A nanobody against a PadR-domain protein from Verrucomicrobiota

The binder covers a largely helical surface of its target, a transcription regulator PadR N-terminal domain-containing protein from Verrucomicrobiota. Hydrophobic side chains lie there among charged ones, with a short loop alongside. All structures and outcomes here are computed, not measured: each mutation's effect is inferred from a prediction of the complex.

The target sequence: MKVPSPTEFDLLSALGMREVSGRDLAKRYEEETGKSMSYGTLYTAMRRLKDGGWVTARDDEDGDRRVRYFKLSGAGATALPKLIKLQSDFALGEVVV

The starting binder, a nanobody numbered sequentially along its chain: EVQLVESGGGQVETGGSLRLSCQASGSTFSILYVAWFRQRPGKEREFVATIVNIGDITTYGSSVKGRFTISRDNAKSTVYLQMNSLKPEDTAVYYCYAERLSKFSWGQGTQVTVSS

Predicted structure:
Amino acid sequence: MKVPSPTEFDLLSALGMREVSGRDLAKRYEEETGKSMSYGTLYTAMRRLKDGGWVTARDDEDGDRRVRYFKLSGAGATALPKLIKLQSDFALGEVVV
Amino acid sequence: EVQLVESGGGQVETGGSLRLSCQASGSTFSILYVAWFRQRPGKEREFVATIVNIGDITTYGSSVKGRFTISRDNAKSTVYLQMNSLKPEDTAVYYCYAERLSKFSWGQGTQVTVSS
Repeated sequence: MKVPSPTEFDLLSALGMREVSGRDLAKRYEEETGKSMSYGTLYTAMRRLKDGGWVTARDDEDGDRRVRYFKLSGAGATALPKLIKLQSDFALGEVVV
Repeated sequence: EVQLVESGGGQVETGGSLRLSCQASGSTFSILYVAWFRQRPGKEREFVATIVNIGDITTYGSSVKGRFTISRDNAKSTVYLQMNSLKPEDTAVYYCYAERLSKFSWGQGTQVTVSS
């Protein structure tokens, strides 16, 4: 499983443990980071995360429109808490003092 | 925006127990982890415990390990710090902290006083 880029890590964190549409994921990313996220950039990053084993994707074939949803894979759900712990261990020196 | 509100502080005798609560409101999906810090009189803030916002991974400061337990209830957007076997040295203002994707948030603090 590949180490996510900073953008990919932020997308994984905004995705969380639930299934989220690409539209809602982009909205979460933009609201919380203040950075713009085009759908092209989003889907490129999510493709890399899927290829890296972090997420799975499905399309809604029963709806009136096509919507792509993402969620953590089983391996992603196991690994993401560990990555967040590593980040927390590093960041503790930046918060305290 | 995320707001953190601590509660559960107070006065307790040595050997006693308290449970602190930290309730988050707002967009909790942006939280990476929640931590408790404390500031003892005349000292700088020090790390107490963390819990990753997803999964069950926790970390404790050496002075509290074995006596304090951090936990979460996602349905209530609340993180708890169970403090057992309290000592006078645990007297401090306890702060809840949330690391977020691009920011961090602090609560107002809650006073814990452990008497001899």

At the outset, the binder's CDR1 loop reaches target Phe9, Arg28, Glu32, Ile84 and Ser88, and CDR3 also meets Glu32. CDR2 lies against target Met17 and the helix running from Leu80 to Lys85, while framework Phe37 and Phe47 rest on target Leu92. Each candidate is made from, and compared with, the best design so far, called the template. Mutations always refer to the binder.

With Phe29His+Ile54Leu, the binder is predicted to hold the target less firmly. In the template, CDR1 Phe29 lies against target Arg28 and Glu32, and CDR2 Ile54 nestles among target Met17, Leu80, Pro81 and Ile84. Histidine is more polar and leucine branches differently, so either might spoil a fit. The candidate has no reliable modelled placement to tell us which.

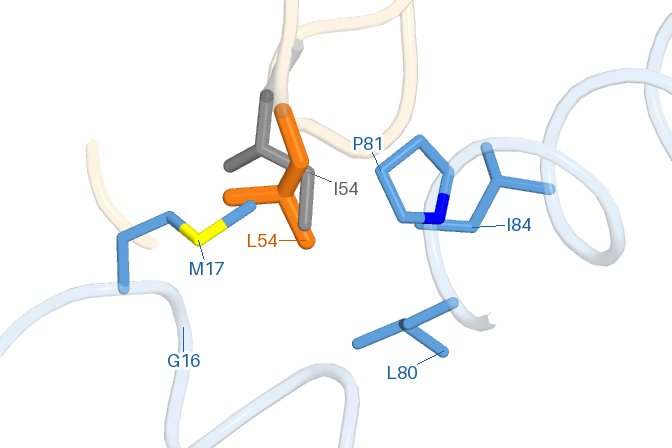
Ile54Leu near target Met17, Leu80, Pro81 and Ile84, with the old side chain gray, the new one orange and target residues blue. Each close-up shows one of several predicted models, with close polar atoms joined by dashes; only those that persist from model to model count as bonds in the text.

What Leu32Ile+Leu101Ser does is reduce predicted binding. CDR1 Leu32 touches target Phe9, and CDR3 Leu101 leans on target Glu32. The mutations reshape one hydrophobic side chain and make the other small and polar. Lost packing is a plausible cause, though the new contacts cannot be modelled with confidence.

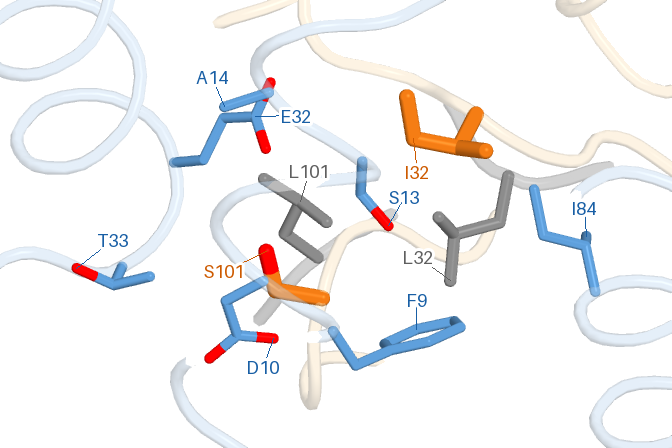
Leu32Ile+Leu101Ser beside target Phe9, Asp10, Ser13 and Glu32.

When introduced into the template, Phe29Arg+Leu32Lys is expected to impair binding. Both CDR1 positions become positively charged, which could repel target Arg28 at position 29 and suit the ring of target Phe9 poorly at position 32. That remains an inference, since the binding arrangement is uncertain.

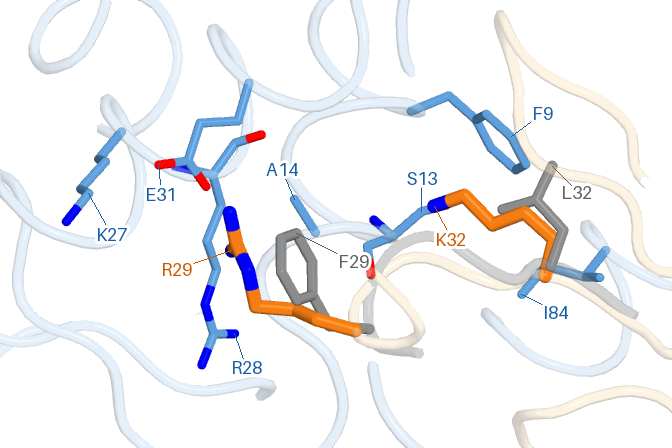
Phe29Arg+Leu32Lys laid onto the template's pose, near target Phe9, Arg28 and Ile84.

The computed call for Phe29Asn+Tyr33Thr is a loss. CDR1 gives up the ring that meets target Arg28 and Glu32, along with Tyr33, which covers target Ile84 and Ser88. The small polar replacements probably cover less surface, but no dependable complex emerges.

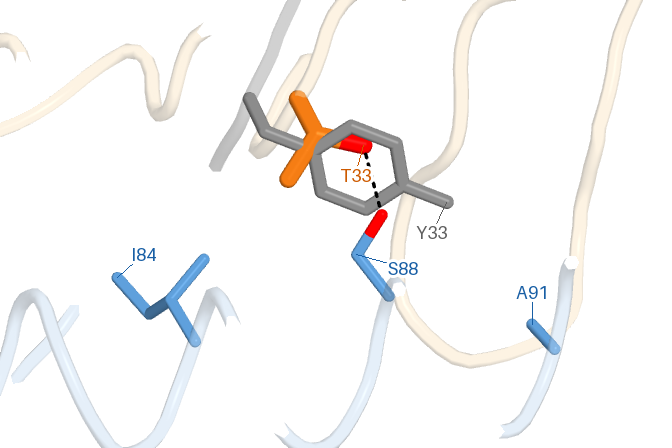
Tyr33Thr beside target Ile84, Ser88 and Ala91.

Following Ser30Val+Ile57Leu, predicted binding is about as strong as before, so the template stays. In CDR1, Val30 still touches target Glu32 but lacks the hydroxyl for serine's hydrogen bond. In CDR2, Leu57 keeps isoleucine's contacts with target Pro81, Lys82 and Lys85. The binder shifts, bringing its Leu32 onto target Ser13 and Ile84 while its Phe47 leaves target Leu92. These and other exchanges may roughly cancel.

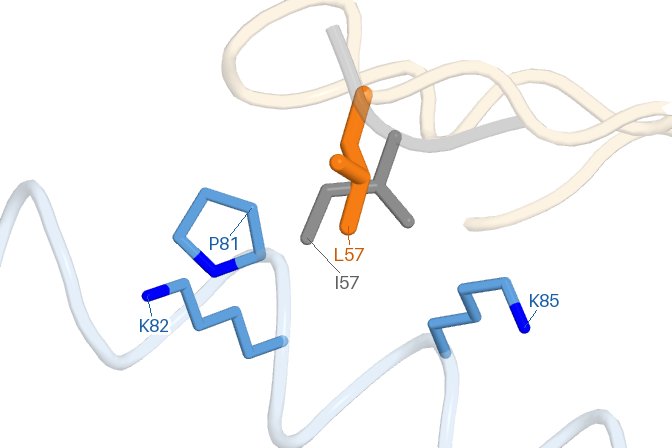
Ile57Leu against target Pro81, Lys82 and Lys85.

With Ile54Asn+Gly55Asp+Leu101Gly, the modelled hold on the target is weaker. Asparagine brings a polar amide to the hydrophobic patch around target Met17 and Pro81, and aspartate adds charge where Gly55 only grazes those residues. Glycine removes the side chain resting on target Glu32. Any of these could matter, and there is no trustworthy pose to separate them.

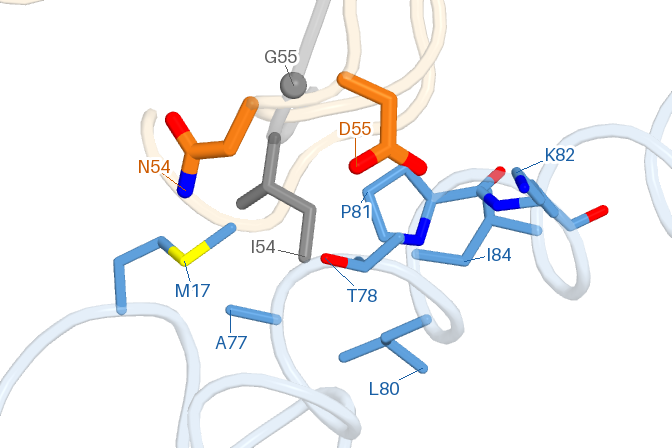
Ile54Asn+Gly55Asp laid onto the template's pose, near target Met17, Leu80, Pro81 and Ile84.

The predicted effect of Leu32Glu+Ile57Val is to reduce binding. Glutamate puts a negative charge where leucine meets target Phe9, and valine has one carbon fewer to offer target Pro81, Lys82 and Lys85. Both could weaken packing, although where this candidate sits is unresolved.

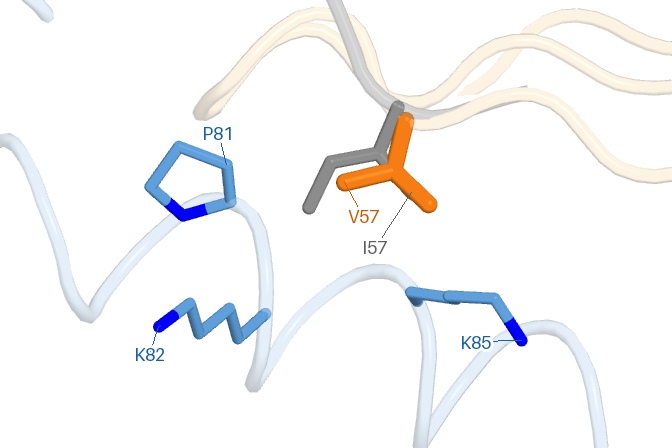
Ile57Val laid onto the template's pose, beside target Pro81, Lys82 and Lys85.

Introducing Leu101Ile+Lys103Thr improves predicted binding, and this candidate becomes the template. Where Leu101 meets only target Glu32, Ile101 also reaches Asp10, Ser13 and Ala14. Its branch near the backbone seems to suit the space between these helical residues. Thr103, also in CDR3, brushes target Glu32, whereas lysine makes no lasting contact. The broader packing is an attractive explanation, but the mutations are not tested separately.

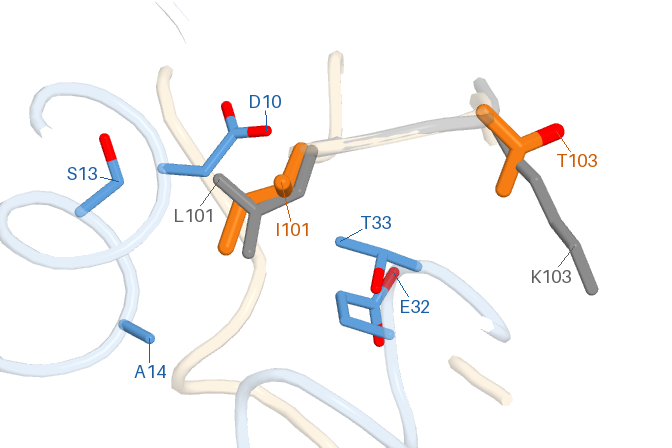
Leu101Ile+Lys103Thr among target Asp10, Ser13, Ala14 and Glu32.

The computed call for Glu99Gln+Ser102Ala is a gain, and both CDR3 mutations are carried forward. Glu99 only skims target Gln87, while neutral Gln99 settles against Ser88. Ala102 gives up serine's hydrogen bond to the backbone of target Glu32 and lightly touches Glu32 and Thr33. Elsewhere, binder Tyr33 trades target Ile84 for Lys85 and a hydrogen bond to Asp89, and binder Ser30 loses its bond to Glu32. The benefit may come from this wider rearrangement.

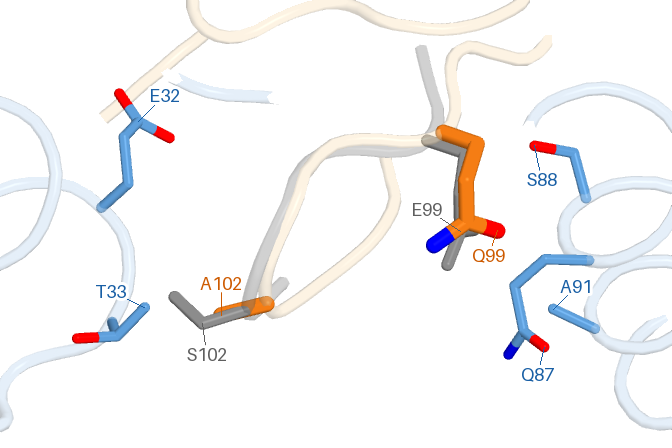
Glu99Gln+Ser102Ala near target Glu32, Thr33, Gln87 and Ser88.

Following Ile54Tyr+Arg100Asn, the binder is expected to bind far more weakly. Tyrosine's large ring may crowd target Met17, Leu80 and Ile84, where isoleucine fits. Asparagine cannot keep the salt bridge from CDR3 Arg100 to target Glu32. With no convincing structure, the loss cannot be assigned to either.

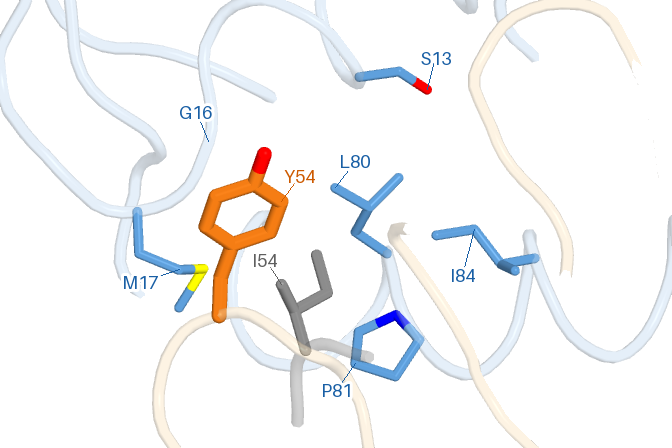
Ile54Tyr beside target Met17, Leu80, Pro81 and Ile84.

With Tyr33Arg+Thr50Ser, the binder is predicted to hold less firmly. Tyr33 lies along target Lys85, Ser88, Asp89 and Leu92. Arg33 forms a salt bridge with Asp89 and hydrogen bonds to Ser88 and the Lys85 backbone, but also brings its positive charge close to that of Lys85. In CDR2, Ser50 loses threonine's faint touch on Lys85. Repulsion and the missing ring may outweigh the new polar contacts.

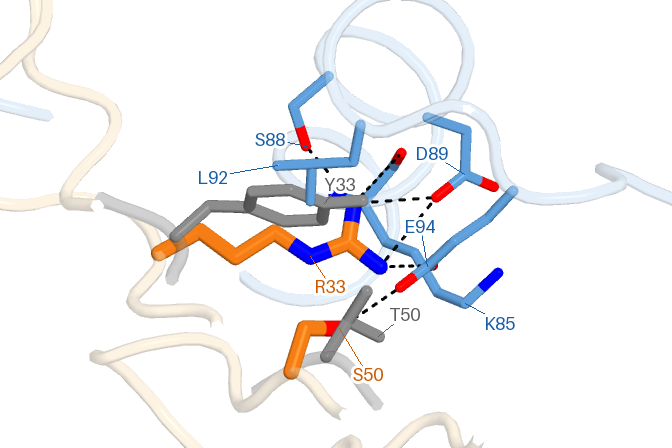
Tyr33Arg+Thr50Ser near target Lys85, Ser88, Asp89 and Leu92.

What Val52Leu+Ile101Gly does is sharply reduce predicted binding. CDR2 Val52 sits against target Pro81, Ile84 and Lys85, where leucine's different branching may fit badly. Glycine strips away the side chain that contacts target Asp10, Ser13, Ala14 and Glu32. Both explanations are tentative because the complex cannot be reliably modelled.

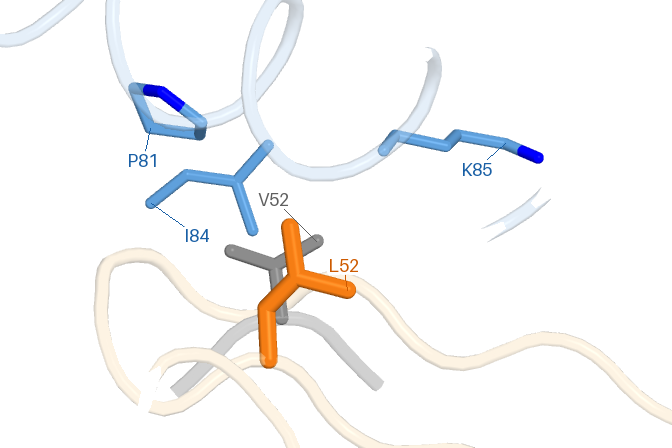
Val52Leu against target Pro81, Ile84 and Lys85.

When added to the template, Tyr97Phe+Ala102Thr impairs computed binding. CDR3 Phe97 rests on target Leu92 just as tyrosine does. Thr102 goes beyond alanine's light touch, packing against target Thr33 and hydrogen bonding to the Glu32 backbone, and binder Ser30 regains its bond to Glu32. These contacts look favorable and do not explain the loss.

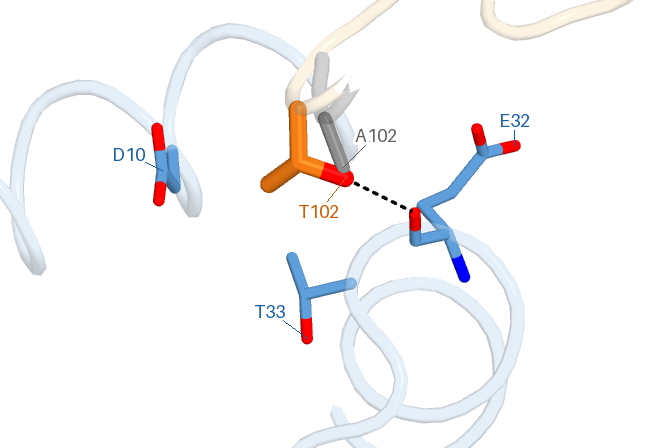
Ala102Thr beside target Asp10, Glu32 and Thr33.

The predicted call for Val52Ile+Gln99Lys+Arg100Gly is a gain, making this the new template. Ile52 keeps valine's contacts with target Pro81, Ile84 and Lys85, adding a carbon while retaining the branch near the backbone. Lys99 leaves target Ser88, and Gly100 gives up the salt bridge to Glu32, which is evidently dispensable in this combination. Meanwhile, binder Ser30 bonds to target Glu32, Phe47 meets Leu92 and Ala102 settles on Thr33, though CDR1 loses some packing. A fuller fit at 52 or a more flexible CDR3 could be responsible.

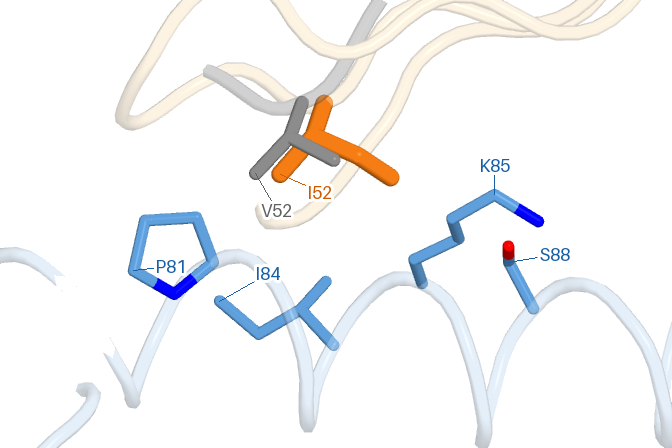
Val52Ile against target Pro81, Ile84, Lys85 and Ser88.

Following Leu32Ile+Ile54Leu+Ile101Leu, modelled binding is far weaker. In the template, binder Leu32 now touches target Ile84, Ile54 meets Met17 and Pro81, and Ile101 lies among Asp10, Ser13, Ala14 and Glu32. No credible pose remains after the swaps. Each exchanges one isomer for another, so the result suggests that shape matters beyond hydrophobicity, at one or more of these sites.

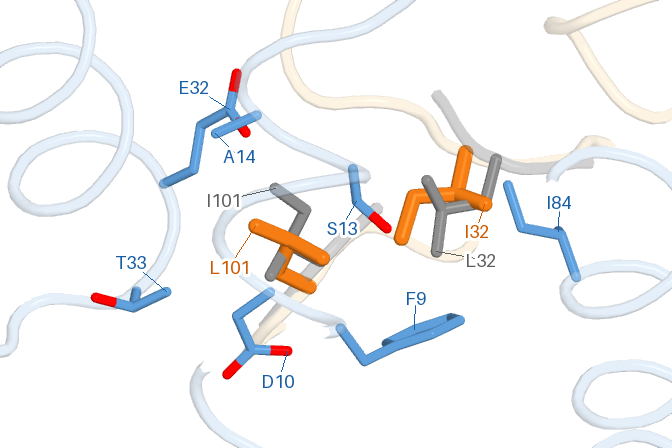
Leu32Ile+Ile101Leu near target Asp10, Ser13, Ala14, Glu32 and Ile84.

With Leu32Val+Thr59Ser, the binder is predicted to hold the target much less firmly. Val32 still touches target Ile84. CDR2 Ser59 grazes target Lys85, as threonine does, and also Asp89. The losses appear elsewhere: binder Phe29 and Ser30 lose their packing and hydrogen bond, respectively, with target Glu32, and Ile52 leaves target Pro81. The shorter valine may support CDR1 less well, though a role for Ser59 cannot be excluded.

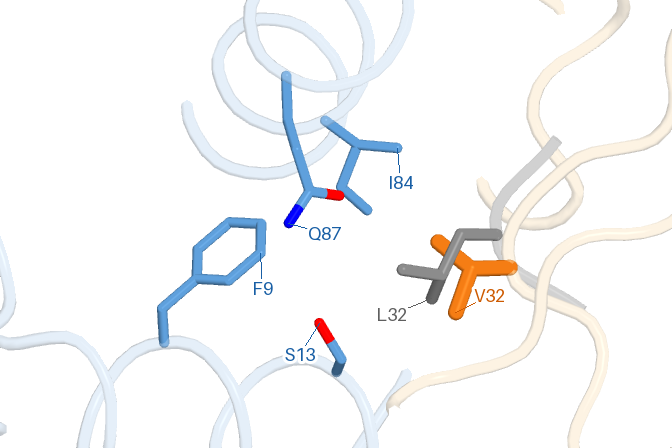
Leu32Val near target Phe9, Ser13, Ile84 and Gln87.

The best design overall carries Val52Ile+Glu99Lys+Arg100Gly+Leu101Ile+Ser102Ala+Lys103Thr relative to the start. It is predicted to bind far better than the starting nanobody, with a confidently modelled interface.

Its sequence: EVQLVESGGGQVETGGSLRLSCQASGSTFSILYVAWFRQRPGKEREFVATIINIGDITTYGSSVKGRFTISRDNAKSTVYLQMNSLKPEDTAVYYCYAKGIATFSWGQGTQVTVSS

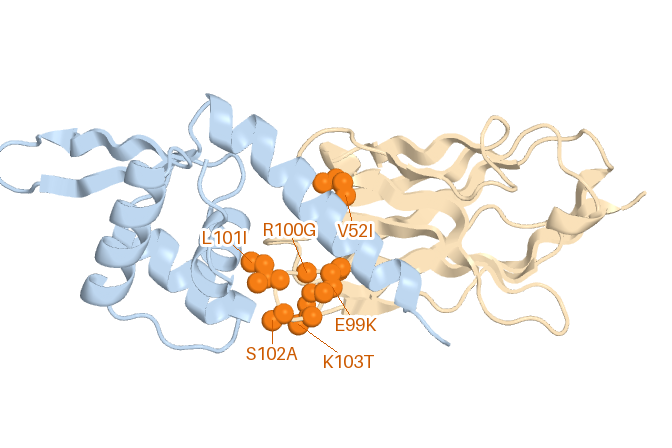
The whole final complex, with the target pale blue, the binder pale orange and side chains that differ from the start as orange spheres.

For this target, the predictions favor closely fitted hydrophobic side chains. Binder isoleucines at 52, 54 and 57 cover target Met17 and the helix around Pro81, Ile84 and Lys85, with leucine apparently tolerated at 57. Isoleucine at 101 suits target Asp10, Ser13, Ala14 and Glu32, and a small alanine at 102 suits Thr33. In CDR1, the favored arrangement has Phe29 and a hydrogen-bonding Ser30 at target Glu32, with Leu32 on target Ile84. The binder's aromatic Tyr33, Phe37 and Phe47 gather at target Leu92.

The predictions argue against replacing binder Phe29, Leu32, Tyr33 or Ile54, even with a close relative, and against shrinking position 101 or putting leucine at 52. Because mutations are tested in groups, these warnings are firmer for the combinations than for any single residue. Extra hydrogen bonds and salt bridges do not by themselves improve predicted binding, so check the packing and neighboring charges before counting on one.